Mutating a minibinder against a Micrococcaceae family 2 glycosyl transferase

The binder covered a mostly helical surface of a family 2 glycosyl transferase from Micrococcaceae, rich in aromatic and aliphatic side chains. All structures and binding effects described here were predicted by computation, and none was measured.

Target sequence: MPPLSVVIPCKDDGPFLERCLQALHSQTMAPLEIIVVDNNSTDNTAEIAQTYGARVLHEHVPGIAAAASAGYDAARGDVIARCDADSIPPSDWLERINLRFEQEPDLALLSGPGVFYGTGRIRSRLAGIAYIQAYFVLMAGAMGHWPPFGSNCAFRRQDWEQARTRVNRLDTGVHDDVDLGFALDPTRRTAYDPSLKVGISARALAGGADARLRFKRAFHTLGIHWRQLPPWERWKVTLQARRERRRRPSSKR

Starting 63-residue minibinder: MSRKELIDFFIKGMLKQFKKAFKGDKNKKKKRKKFLKFLIKLFKLNKKDYKKYDKELKKLLGE

At the start, binder helix 1 lay across target residues including Leu138, Phe219 and Trp226, while helix 2 mainly covered Pro231, Trp232 and Trp235. Each round mutated the best design so far, called the parent sequence, and was compared with it.

1. F10M ranked lower than the starting design. In binder helix 1, Phe10 had touched target Ala134, Leu138, Phe215 and Phe219, and methionine kept all but Ala134. Binder Gln17 also lost target Trp226, while binder Lys41 gained target Trp235. The flexible chain may have filled this nonpolar patch less well than the ring.

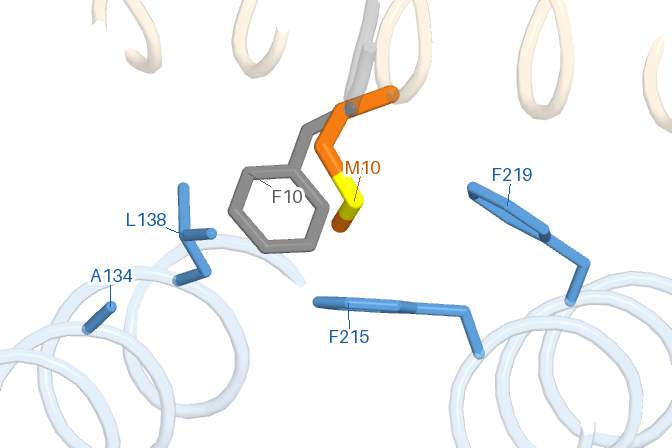
F10M beside target Ala134, Leu138, Phe215 and Phe219, with the old side chain gray, the new one orange and target residues blue. Here and below, any dashes link polar atoms that lie close in one sampled model; a bond that most other predictions lack is treated as absent in the text.

2. K20Y improved predicted binding and was carried forward. Lys20 in helix 1 had only grazed target Arg227, whereas tyrosine lay against His220 and Gly223 and made a backbone hydrogen bond to Arg227. A flat ring plausibly suited the surface left open by glycine. Elsewhere, binder Gln17 gained target Leu222 and a hydrogen bond to the Phe219 backbone. Binder Phe10 traded target Phe215 for Val137, and binder Phe9 left Phe215 and Phe219.

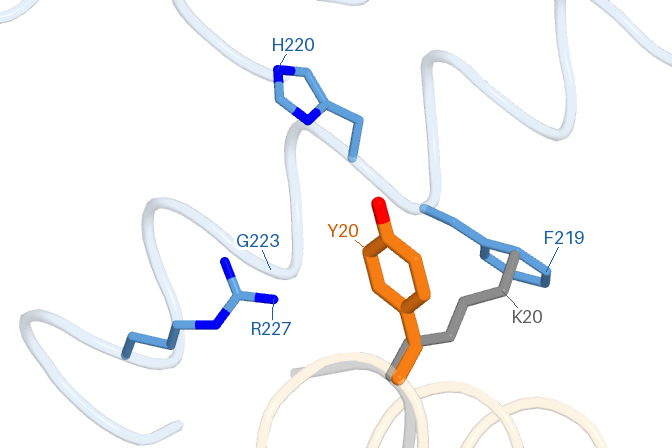
K20Y near target Phe219, His220, Gly223 and Arg227, with the old binder laid onto the new pose.

3. F22L/F38N ranked far worse, and the binder could not be placed reliably. Phe22 in helix 1 had met target Trp226, Arg227 and Trp232, and Phe38 in helix 2 had met Pro231, Trp232 and Trp235. Removing both rings probably stripped nonpolar cover from these tryptophans, though neither mutation's share was isolated.

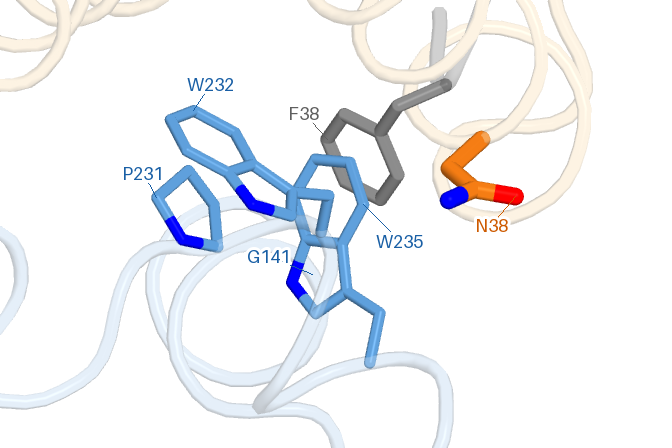
F38N with target Gly141, Pro231, Trp232 and Trp235.

4. S2T/M14S ranked higher and became the parent sequence. Binder position 2, in a loop, had no stable target contact before or after. In helix 1, Ser14 touched target Trp226 as methionine had. Binder Leu6 gained target Ala134 and Leu138 and binder Phe9 regained Phe215, while the round 2 gains of Phe10 and Gln17 disappeared. A smaller residue 14 may have let the helix resettle, but a contribution from S2T remained possible.

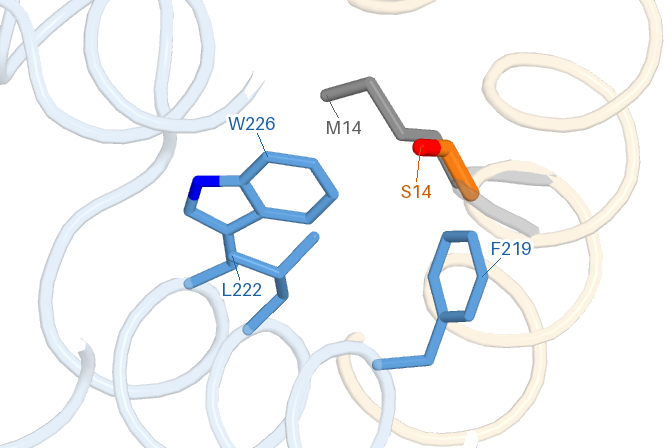
M14S near target Phe219, Leu222 and Trp226, with the old binder laid onto the new pose.

5. F10Y/F35I was predicted to be severely damaging, leaving no dependable binding pose. Binder Phe10 had rested against target Leu138, Met139, Phe219 and Leu222, and Phe35 in helix 2 against Trp226, Pro231 and Trp232. Either a hydroxyl in nonpolar surroundings or the shorter reach of isoleucine could have been responsible.

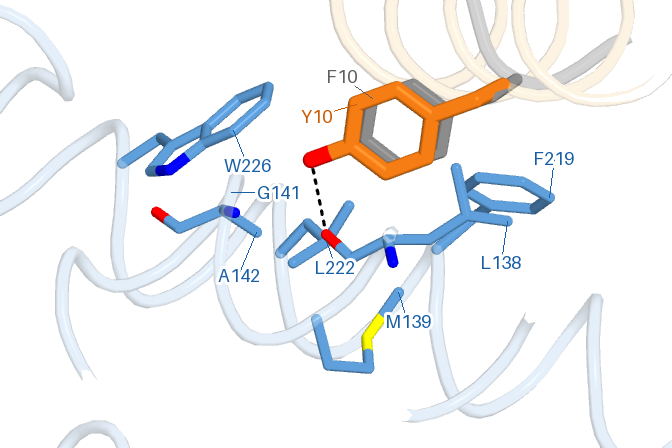
F10Y among target residues including Leu138, Met139, Phe219 and Leu222.

6. L6V/F9I greatly reduced predicted binding. In helix 1, Leu6 had covered target Ala134 and Leu138, and Phe9 had covered Phe215 and Phe219. Val6 only brushed its two partners, and Ile9 kept just a faint contact with Phe219. Both replacements were smaller and beta-branched, which probably cost reach and perhaps helix stability.

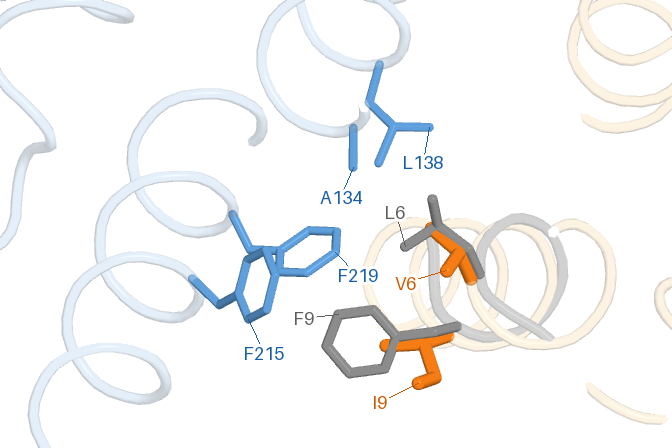
L6V/F9I with target Ala134, Leu138, Phe215 and Phe219.

7. S14G/K28I was predicted to be advantageous, and both mutations were kept. Gly14 retained only a trace of serine's contact with target Trp226, and position 28 in helix 2 had no persistent contact as either residue. Binder Lys16 reached target Phe219, binder Phe10 regained Val137, and binder Gln17 recovered its hydrogen bond, while the round 4 gains of Leu6 and Phe9 were lost. Shrinking residue 14 may again have shifted the helix, although its effect could not be separated from that of K28I.

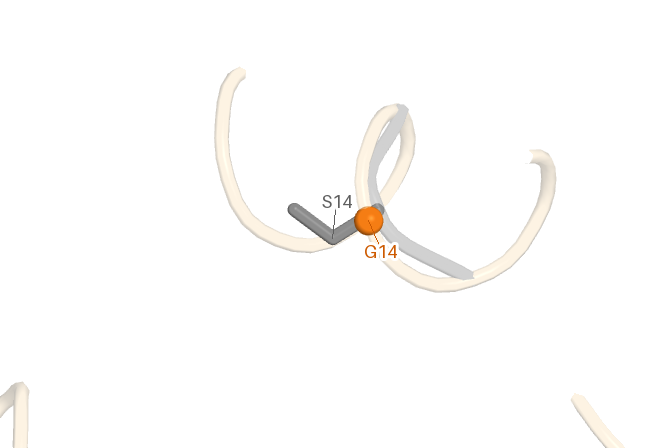
S14G, with the old binder laid onto the new pose and no target residue near enough to draw.

8. F22L/K31N ranked far below the parent sequence and yielded no trustworthy pose. Binder Phe22 had engaged target Trp226, Arg227 and Trp232, and Lys31 in helix 2 had lain against Trp232. The smaller replacements probably covered that indole poorly. Sharing F22L with round 3 cast suspicion on this mutation without isolating it.

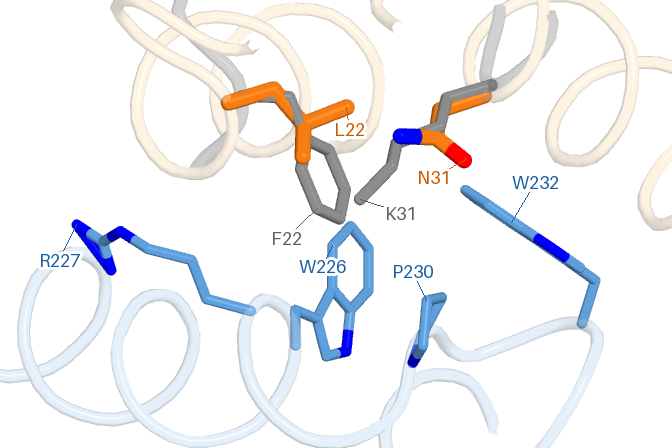
F22L/K31N near target Trp226, Arg227, Pro230 and Trp232, with the variant laid onto the parent's pose.

9. F10A/Q17M left predicted binding about unchanged and was not adopted. Binder Phe10 had contacted target Val137 and Leu138, while alanine scarcely reached Leu138. Met17 in helix 1 lost glutamine's hydrogen bond but stayed against target Phe219, Leu222 and Trp226. The ring at position 10 may have mattered less than in round 1, when its contacts were broader, or Met17 may have offset its loss.

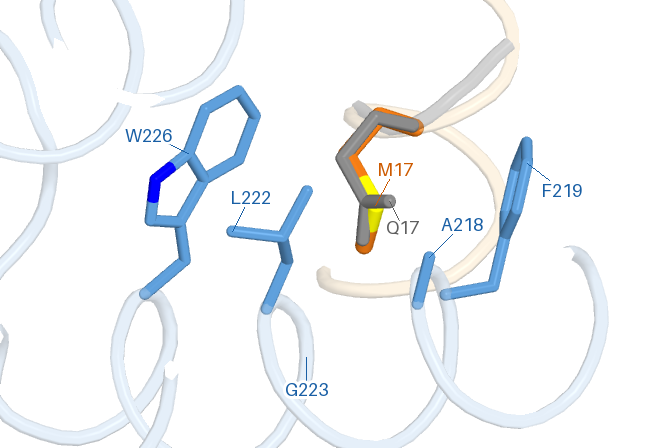
Q17M with target Ala218, Phe219, Leu222, Gly223 and Trp226.

10. L42M was predicted to be tolerated, ranking about level with the parent sequence, which was retained. Leu42 in helix 2 had touched target Trp235, and methionine kept that contact and added Gly141. Either nonpolar chain seemed adequate here.

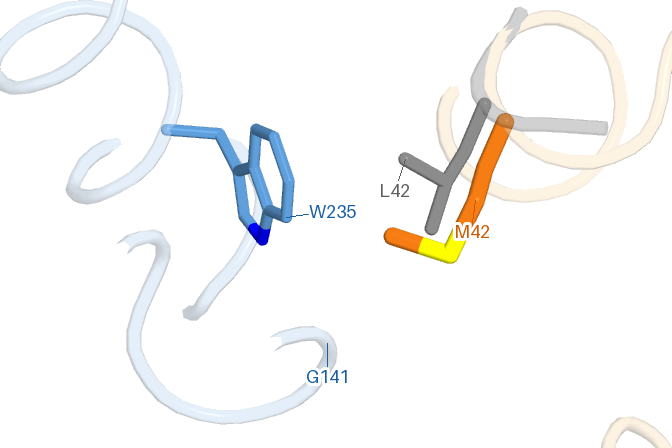
L42M beside target Gly141 and Trp235.

11. With K16F/K34Y, predicted binding was reduced. Position 16 in helix 1 still touched target Phe219, and position 34 in helix 2 still touched Trp232. These unchanged partners did not explain the decline, and either mutation could have caused it.

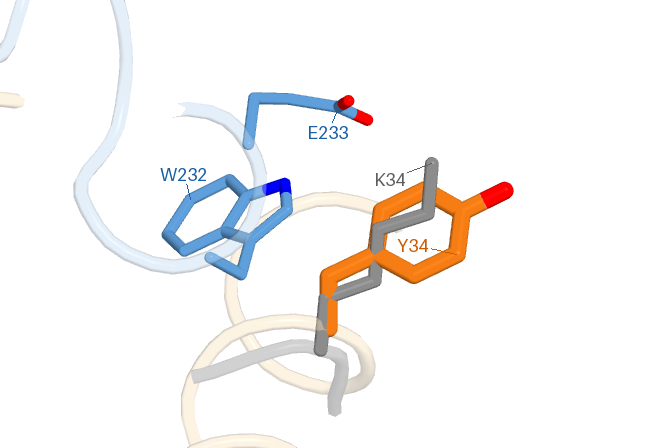
K34Y beside target Trp232 and Glu233.

12. K16P ranked worse. Proline touched target Phe219 as lysine had, so the likelier cause lay in the binder's backbone. Lacking an amide hydrogen, proline may have distorted helix 1.

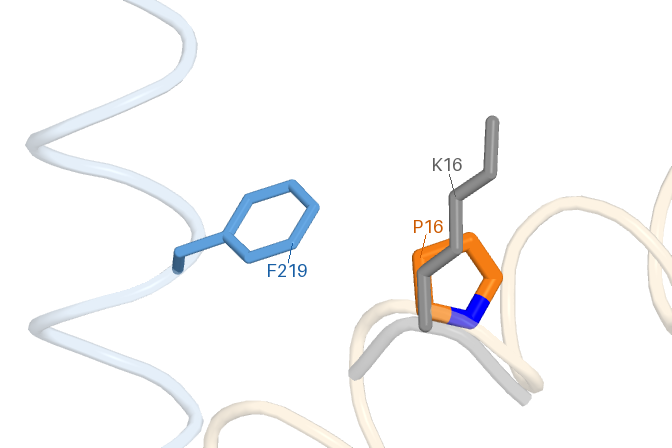
K16P next to target Phe219.

13. K31F/F35I sharply reduced predicted binding, and the binder's placement became uncertain. Binder Lys31 had contacted target Trp232, and binder Phe35 had spanned Trp226, Pro231 and Trp232. Together with round 5, this suggested that isoleucine could not replace the ring at position 35, though added bulk at position 31 might also have interfered.

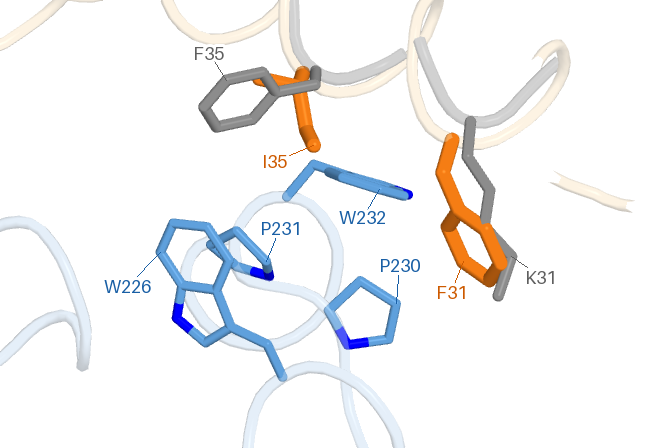
K31F/F35I near target Trp226, Pro230, Pro231 and Trp232, with the variant laid onto the parent's pose.

14. Y20T/F22A ranked much lower, with no reliable bound arrangement. In the parent sequence, Tyr20 had covered target Phe219 and His220, and Phe22 had covered Trp226, Arg227 and Trp232. Two small side chains presumably could not supply the same surface, but their individual costs were unknown.

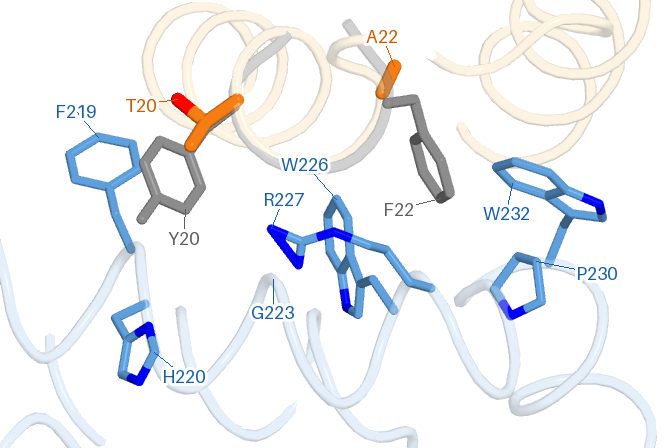
Y20T/F22A near target Phe219, His220, Trp226, Arg227 and Trp232, with the variant laid onto the parent's pose.

15. Q17L ranked about the same, so the parent sequence stood. Leucine preserved glutamine's contacts with target Phe219, Leu222 and Trp226 without the hydrogen bond to the Phe219 backbone. As with methionine in round 9, nonpolar packing appeared to be enough.

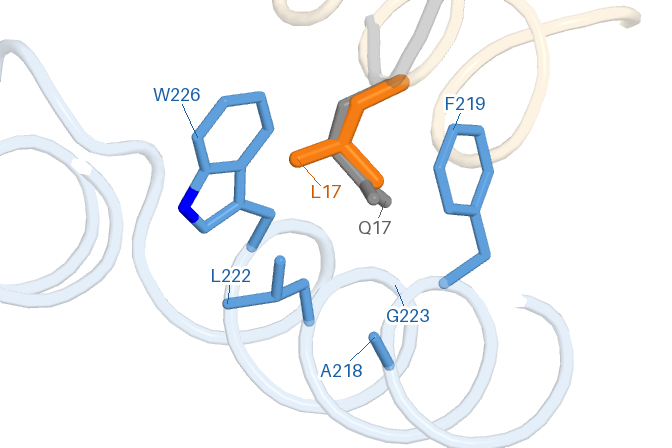
Q17L with target Ala218, Phe219, Leu222, Gly223 and Trp226.

The best design came from round 7 and carried S2T/M14G/K20Y/K28I. It ranked far higher than the starting design, and its interface was predicted with confidence.

Final sequence: MTRKELIDFFIKGGLKQFKYAFKGDKNIKKKRKKFLKFLIKLFKLNKKDYKKYDKELKKLLGE

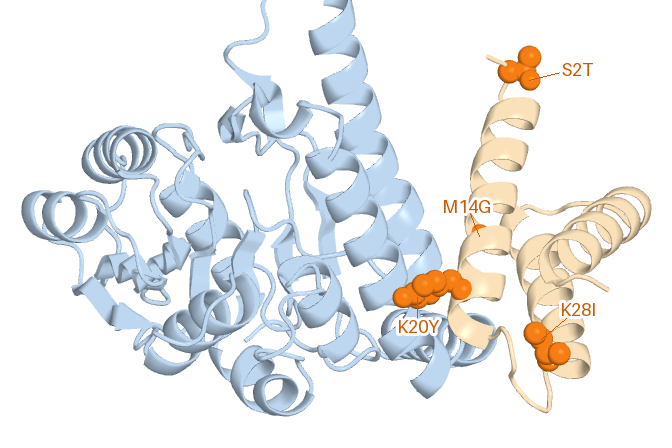
The final complex, with the target pale blue, the binder pale orange and side chains that differ from the start shown as orange spheres.

The predictions favored aromatic cover over the target's Trp226, Trp232 and Trp235. Binder Phe18, Phe22, Phe35 and Phe38 supplied it, flanked by Ala21, Lys31 and Lys34. They also favored tyrosine at binder position 20 near target His220, the only gain traced to a single mutation. Position 17 accepted glutamine, methionine or leucine against target Phe219, Leu222 and Trp226, and position 42 accepted leucine or methionine. A small residue at position 14 accompanied two gains, each time with a second mutation, while the value of Phe10 appeared to depend on the surrounding sequence.

The predictions disfavored proline at binder position 16, the paired aromatic replacement of Lys16 and Lys34, and the joint shortening of Leu6 and Phe9. Above all, they favored keeping the rings at positions 22, 35 and 38: although none was mutated alone, every variant lacking one ranked far worse.